Student: The target is the large ribosomal subunit protein uL30-like ferredoxin-like fold domain-containing protein from Boreoeutheria.

Target sequence: MSPERLSQSVPDKHSLAFVIRMEKIEGVSLLVKSTIMKLGLKKLFSGVFVKVTPQSMRMLRTVEPYVTCGFPNLKSVRELILKRGQAKINNKTVPLTDNTVIEEHLGQFGVICLEDLIHEIAFPGKHFQQISSFLCPFHLSVARHATKNRVGFLKGMGSPGCRGDRINQLIRQLN

Starting binder: SEEEAEEALLLEIFDTILEGEEFLPIEAGSRAYAEFVRLMQVADKIKDPKERMEYLRKVLEIVKAAKAEWKREKAEAEQ

Structure prediction before any mutation:
């Protein structure tokens, strides 16, 4: 019997996850509720970037029935930030349209423009928490179904749980 | 509102047990996470919102005490 999880010999090259809340959380345990709130997923179909760590993966396992997650590529990160990116400044939501504002709040971390922000999210470093907390959670749209059975096409893509690289297909559908 | 106060208390408890993103030292060095889960399961069984809030305040004190002890043990181990 091979204890694959105990060996941990399989390399994991992914450092960034994108997590989308897919289910209502009424009636869930306080542990699940608090974990959802800690992740910043207060609204249905909201999404957040998460740095992959043992701690964040434990949080994701706790909320697994209520979220879908995966490993976004650079294109997905860029498209999310460009289309829906908003900053939280003084408890206000501000579009990411002015590099001067980005430099003012994130210049201390070497982020002076929108492309720097995209890079630091896509390739998480030691300042990821501070940089990512500048972003509001993404509020994604539910894909409009063109046919009666369009839900069937999205079933494997929108199901709770981790979907690896397939999250990029879901991002294109919800973005 | 009462729901907002409970949510704030839950977040404070969660943040205390995690000490930012250093969740591993609690799990690795003690049964603090397992005890936290057990305490939350007890809170889930309390139906009266006022009783649940009072219980959660006690949970916060327990978690703060456990965190203080963990910090002392960590400091002693690093000497």
């Amino acid at each position: 019997m091979s204890p694959e999880r105990l060996s941990q010999s399989v390399p994991d090259k992914h450092s960034l996850a994108f997590v989308i809340r897919m289910e209502k959380i009424e009636g869930v345990s306080l542990l699940v509720k608090s974990t959802i709130m800690k992740l910043g997923l207060k609204k249905l179909f909201s999404g957040v970037f998460v740095k992959v760590t043992p701690q964040s993966m434990r949080m994701l396992r706790t909320v697994e029935p209520y979220v879908t997650c995966g490993f976004p590529n650079l294109k997905s990160v860029r498209e999310l930030i460009l289309k829906r990116g908003q900053a939280k400044i003084n408890n206000k939501t501000v579009p990411l349209t002015d590099n001067t504002v980005i430099e003012e709040h994130l210049g201390q971390f070497g982020v002076i423009c929108l492309e720097d922000l995209i890079h630091e999210i896509a390739f998480p470093g030691k300042h990821f928490q501070q940089i990512s907390s500048f972003l509001c959670p993404f509020h994604l749209s539910v894909a409009r179904h063109a046919t009666k059975n369009r839900v069937g096409f999205l079933k494997g893509m929108g199901s709770p749980g981790c979907r690896g690289d397939r999250i990029n297909q879901l991002i294109r559908q919800l973005n | 509102s009462e729901e907002e106060a409970e949510e704030a208390l839950l977040l404070e408890i969660f943040d205390t047990i995690l000490e930012g993103e250093e969740f591993l030292p609690i799990e690795a060095g003690s049964r603090a996470y397992a005890e936290f889960v057990r305490l939350m399961q007890v809170a889930d069984k309390i139906k009266d919102p006022k009783e649940r809030m009072e219980y959660l305040r006690k949970v916060l004190e327990i978690v703060k005490a456990a965190k203080a002890e963990w910090k002392r043990e960590k400091a002693e181990a690093e000497q």

All structures and outcomes here are computed predictions, not measurements.

Weaker or stronger: the binder with L11E/D15N/V37R?

Tutor: Much weaker, by prediction. In the starting binder, Leu11 lies against target Met37 and Lys38, Asp15 forms a salt bridge with that lysine, and Val37 meets target Leu31. The variant has no reliable placement. Charging two nonpolar contacts and neutralizing a salt bridge could each hurt. The start remains the working design.

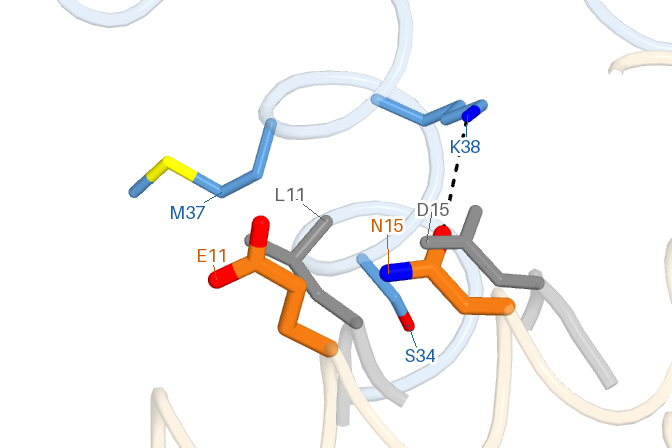
L11E and D15N near target Ser34, Met37 and Lys38, with old side chains gray, new ones orange and target residues blue. Only one of the repeated predictions is pictured each time, with dashes for its possible hydrogen bonds; only those that persist from model to model count as bonds in the text.

Student: Does the D44W variant still hold onto the target as well as before?

Tutor: No, it is predicted to hold on far less well. Binder Asp44 touches target Ser29 and Leu30 and hydrogen-bonds to the Leu30 backbone. Tryptophan's bulky ring probably cannot replace that bond, and the binder's position becomes uncertain.

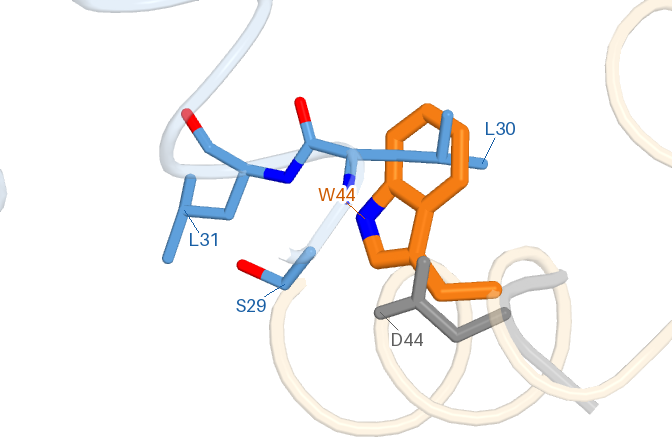
D44W overlaid on the earlier pose, beside target Ser29, Leu30 and Leu31.

Student: How does E21G/Y33E/M40T fare against the working design?

Tutor: It fares far worse in the prediction, with no settled complex. Binder Tyr33 originally rests against target Arg58, while Glu21 grazes target Gln55 and Met40 grazes target Leu30 and Leu31. Losing the aromatic surface may matter, and glycine may loosen the first helix, but the effects cannot be separated.

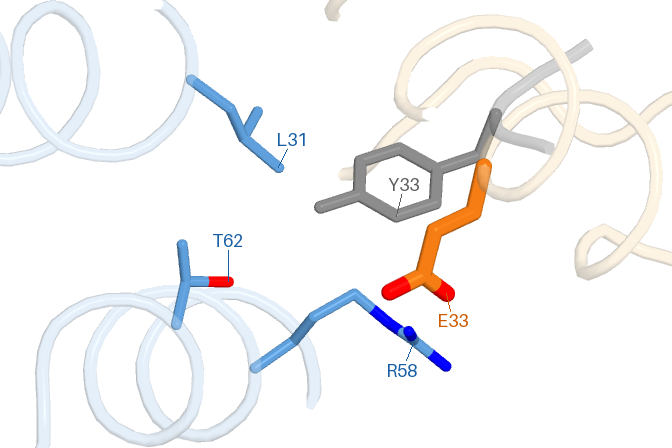
Y33E overlaid on the earlier pose, near target Leu31, Arg58 and Thr62.

Student: Does V37L damage binding?

Tutor: It does; predicted binding suffers. Binder Val37 contacts target Leu31, whereas the leucine variant cannot be placed with confidence. Both are nonpolar, so size or shape may be the problem.

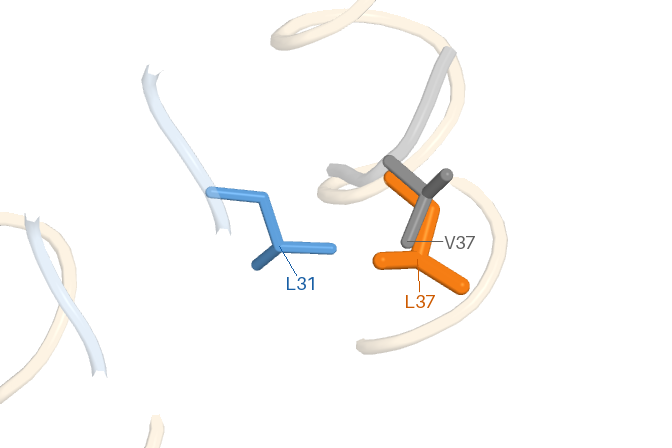
V37L beside target Leu31.

Student: Would D44T strengthen the grip?

Tutor: No, it greatly weakens the modelled grip and leaves the docking uncertain. Threonine can hydrogen-bond, but it is neutral and branches near the backbone, so it may not reach the target's Leu30 backbone as aspartate does.

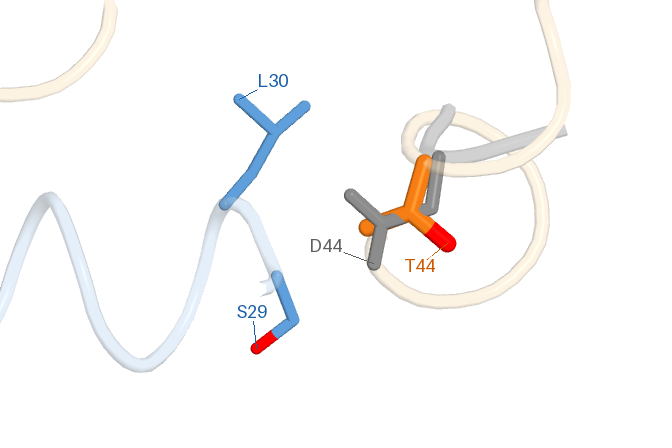
D44T overlaid on the earlier pose, beside target Ser29 and Leu30.

Student: Claim: the E27W variant and the working design bind about equally. True or false?

Tutor: False; the variant is predicted to bind far worse, with no dependable placement. Binder Glu27 has no steady target contact, so the contacts don't explain this.

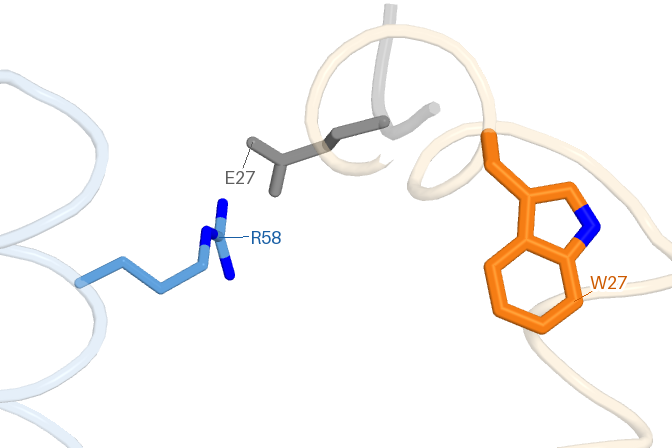
E27W overlaid on the earlier pose, near target Arg58.

Student: Weaker or stronger: the binder with E7W/E21T/D44S?

Tutor: Much weaker, as computed, and its position is unresolved. Binder Glu7 originally touches target Met37 and forms a salt bridge with target Lys33. This design gives up that charge pair, Glu21 and the backbone-binding Asp44 together, so no single substitution takes the blame.

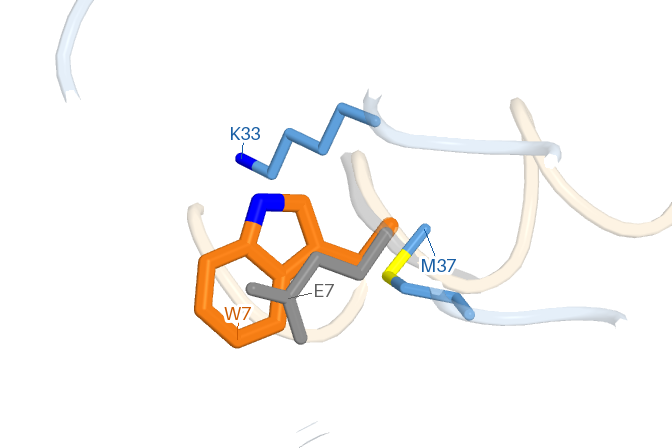
E7W overlaid on the earlier pose, beside target Lys33 and Met37.

Student: Does the D44I variant hold on as well as the working design?

Tutor: No, its predicted hold is far poorer, with no clear bound arrangement. Isoleucine could offer target Leu30 nonpolar surface, but its side chain cannot make aspartate's hydrogen bond.

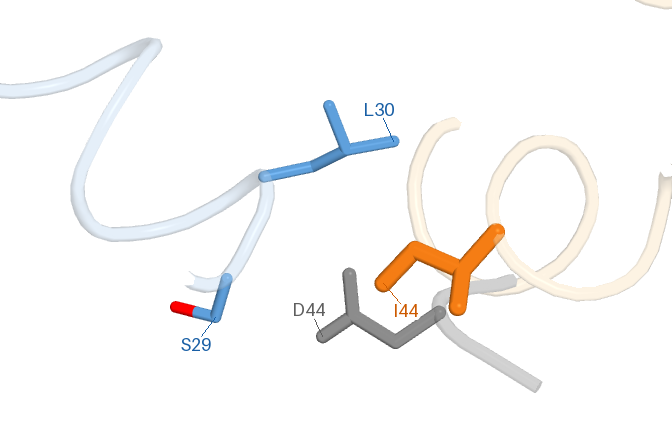
D44I beside target Ser29 and Leu30.

Student: How does D44Q fare?

Tutor: It is predicted to fare worse, though less severely than the other replacements there. Its placement is still uncertain. Glutamine can accept a hydrogen bond, but this site seems to prefer aspartate's short reach and negative charge.

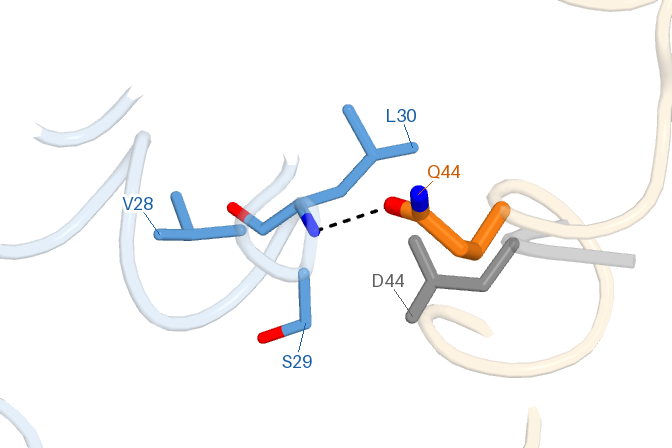
D44Q near target Val28, Ser29 and Leu30.

Student: Assess whether F14L/L18S/F23Y damages binding.

Tutor: It doesn't; predicted binding improves, and this becomes the working design. Binder Leu14 keeps phenylalanine's contacts with target Ser34 and Lys38 but loses Thr35 and Met59. Where Leu18 only brushes target Lys38, Ser18 hydrogen-bonds to target Gln55. Tyr23 reaches target Pro54, whereas Phe23 has no steady partner.

Elsewhere, binder Glu21 gains a salt bridge with target Lys51, while binder Val37 loses target Leu31. The new contacts may outweigh the losses, but the credit belongs to the set.

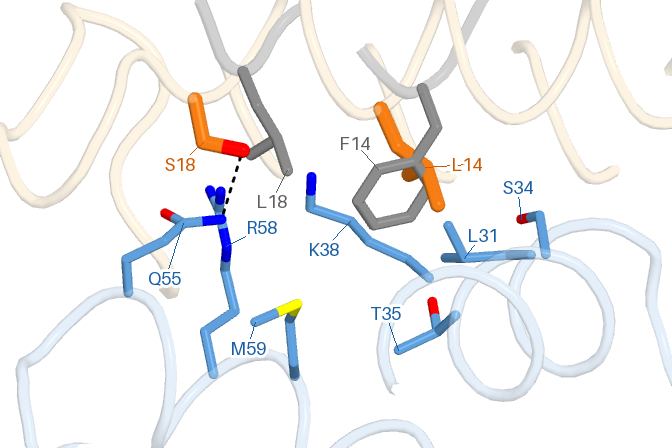
F14L and L18S among target Ser34, Thr35, Lys38, Gln55 and Met59.

Student: Would adding F36W strengthen the grip?

Tutor: No, the expected grip is much weaker. Either ring contacts target Leu31, but with tryptophan, binder Ser18 loses target Gln55 and binder Leu11 loses target Lys38. The larger ring may nudge the first helix out of position, despite a new salt bridge from binder Glu6 to target Lys33.

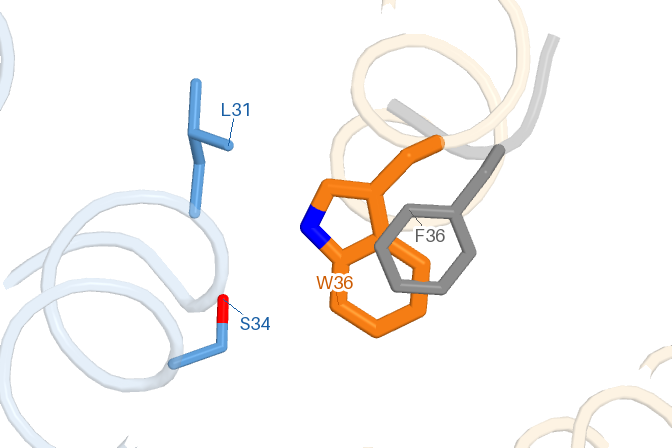
F36W near target Leu31 and Ser34, with the old binder overlaid on the new pose.

Student: True or false: the E27R variant and the working design bind about equally?

Tutor: False; its predicted binding is worse. Binder Glu27 now skims target Arg58, while Arg27 has no steady partner, and binder Leu10 and Ser18 lose some packing. Repulsion between the arginines is one possible reason.

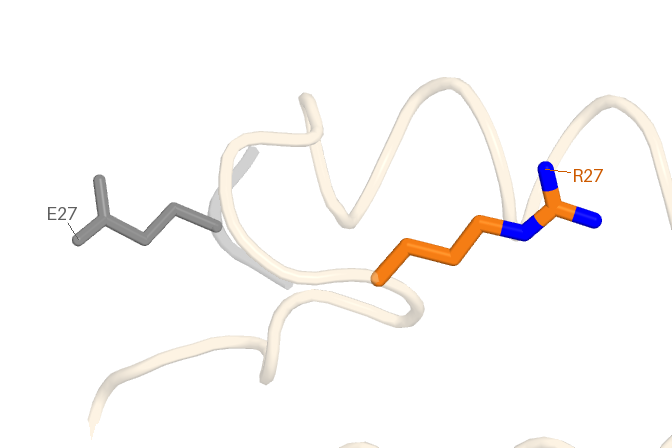
E27R with the old binder overlaid on the new pose and no target residue close enough to draw.

Student: Weaker or stronger with I17A?

Tutor: Weaker, by prediction. Neither side chain steadily touches the target, so contacts offer no explanation. Isoleucine may support the binder's own fold.

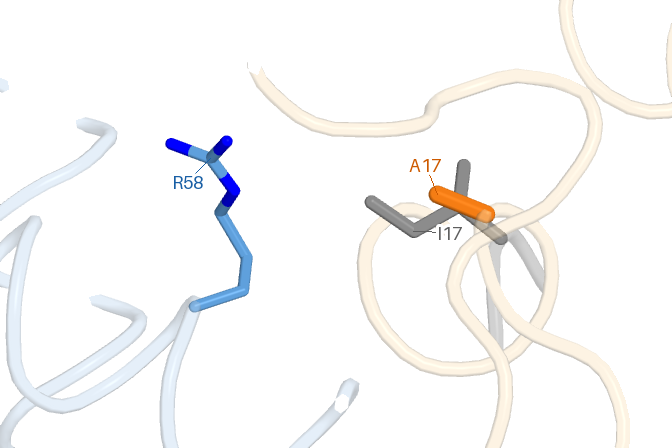
I17A with target Arg58.

Student: Does the R52V variant still hold on as well?

Tutor: No, it is modelled as holding far less well. Binder Arg52 reaches from the third helix to lie against target Leu30. Valine is probably too short to do that, and no trustworthy arrangement emerges.

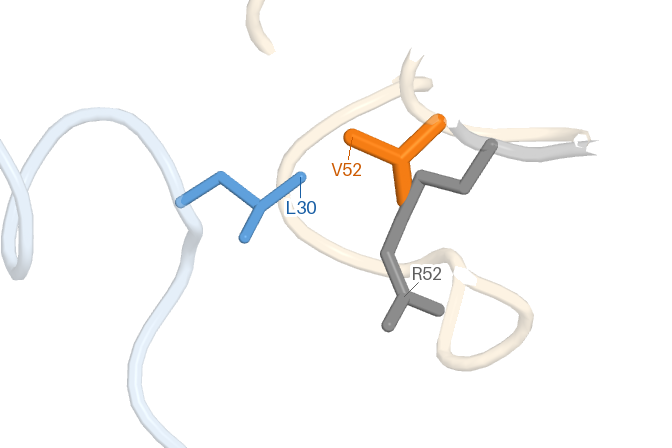
R52V overlaid on the earlier pose, beside target Leu30.

Student: How does E7M compare with the working design?

Tutor: It fares better in the prediction and is carried forward. Binder Glu7 at this stage rests only against target Met37, while Met7 spans target Lys33, Ser34 and Met37. A flexible nonpolar chain plausibly suits the target's methionine and the hydrocarbon stem of its lysine.

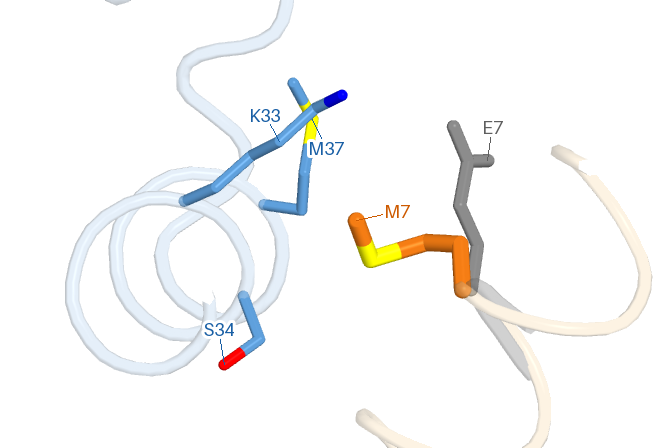
E7M beside target Lys33, Ser34 and Met37.

Student: Does L11D/L14H/M40I damage binding?

Tutor: It does; computed binding suffers. Binder His14 adds a hydrogen bond to target Ser34, and Ile40 keeps methionine's contacts with target Leu30 and Leu31. But Asp11 hardly reaches target Lys38, the binder shifts, and its positions 7 and 11 both lose target Met37. That lost packing may outweigh the gains, though no substitution is isolated.

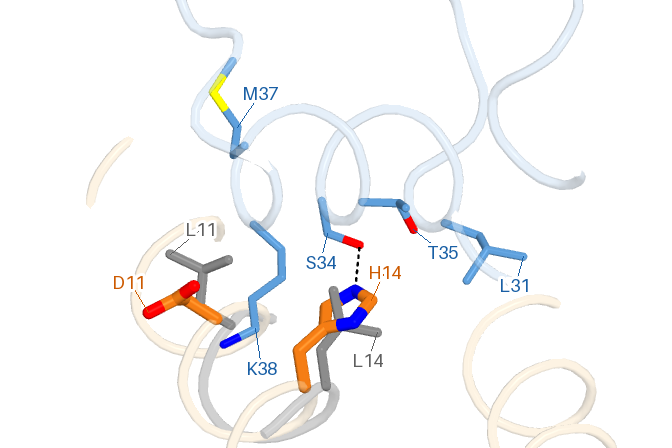
L14H and L11D near target Ser34, Thr35, Met37 and Lys38.

Student: Would D15W tighten the grip?

Tutor: No, it sharply weakens the predicted grip, leaving the binder's location in doubt. Binder Asp15 pairs with target Lys38, and tryptophan removes that charge while adding bulk. Either change could be responsible.

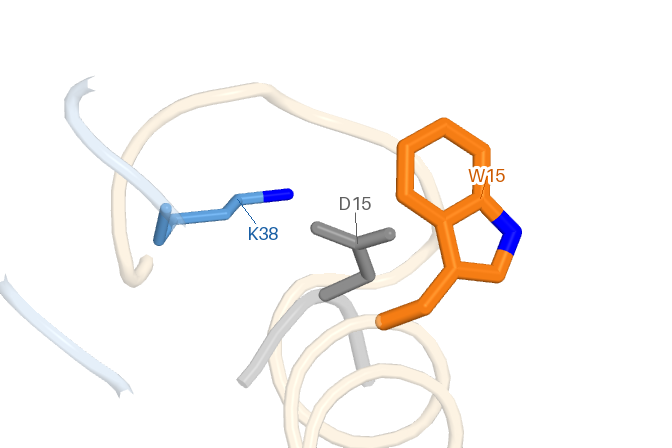
D15W beside target Lys38.

Student: Claim: the S30D variant and the working design bind about equally. True or false?

Tutor: False; the variant is predicted to bind better, and it is kept. Binder Ser30 has no steady contact, whereas Asp30 forms a salt bridge with target Arg58. Binder Glu21 also pairs with that arginine, and binder Glu22 and Ile26 gain target Gln55 and Pro54, respectively. The added charge seems to draw this end of the interface together.

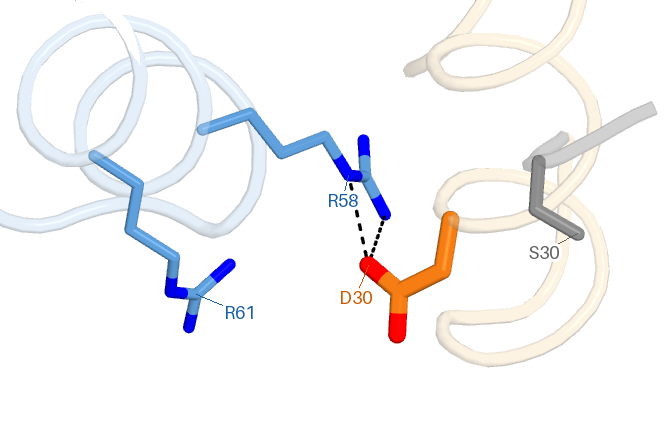
S30D near target Arg58 and Arg61.

Student: Which design ranks best overall?

Tutor: The one with E7M/F14L/L18S/F23Y/S30D, predicted to bind far better than the start, with a confidently modelled interface.

Its sequence: SEEEAEMALLLEILDTISEGEEYLPIEAGDRAYAEFVRLMQVADKIKDPKERMEYLRKVLEIVKAAKAEWKREKAEAEQ

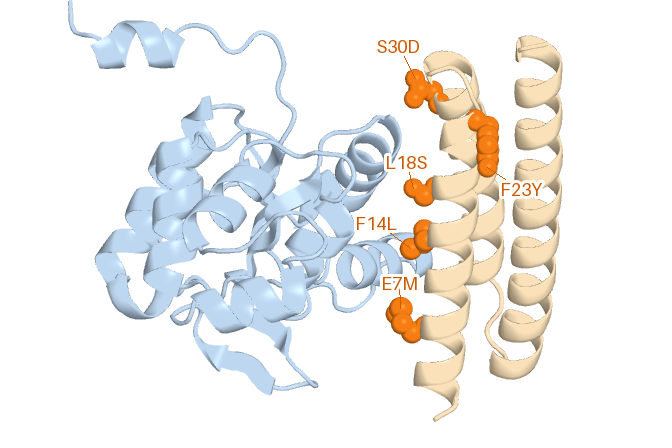
The final complex, with the target pale blue, the binder pale orange and side chains that differ from the start as orange spheres.

Student: What does this target want from a binder?

Tutor: The predictions favor a nonpolar center with well-placed acidic residues around it. Binder Met7, Leu10, Leu11 and Leu14 cover the target helix from Leu30 to Lys38. Binder Phe36, Val37 and Met40 gather around target Leu31, and the long binder Arg52 reaches target Leu30.

Around them, the favored binder has Asp44 for the target's Leu30 backbone, Asp15 for its Lys38, and Glu21 and Asp30 for its Arg58. Binder Tyr33 lies against that arginine and hydrogen-bonds to target Thr62. Ser18 and Tyr23 are not among the binder's final steady contacts, so their individual value is uncertain.

The predictions disfavor replacing binder Asp44 or Asp15, enlarging positions 36 and 37, shortening 17 or 52, and putting tryptophan or arginine at 27. An acidic residue at 11 also looks unfavorable, though it appears only alongside other substitutions.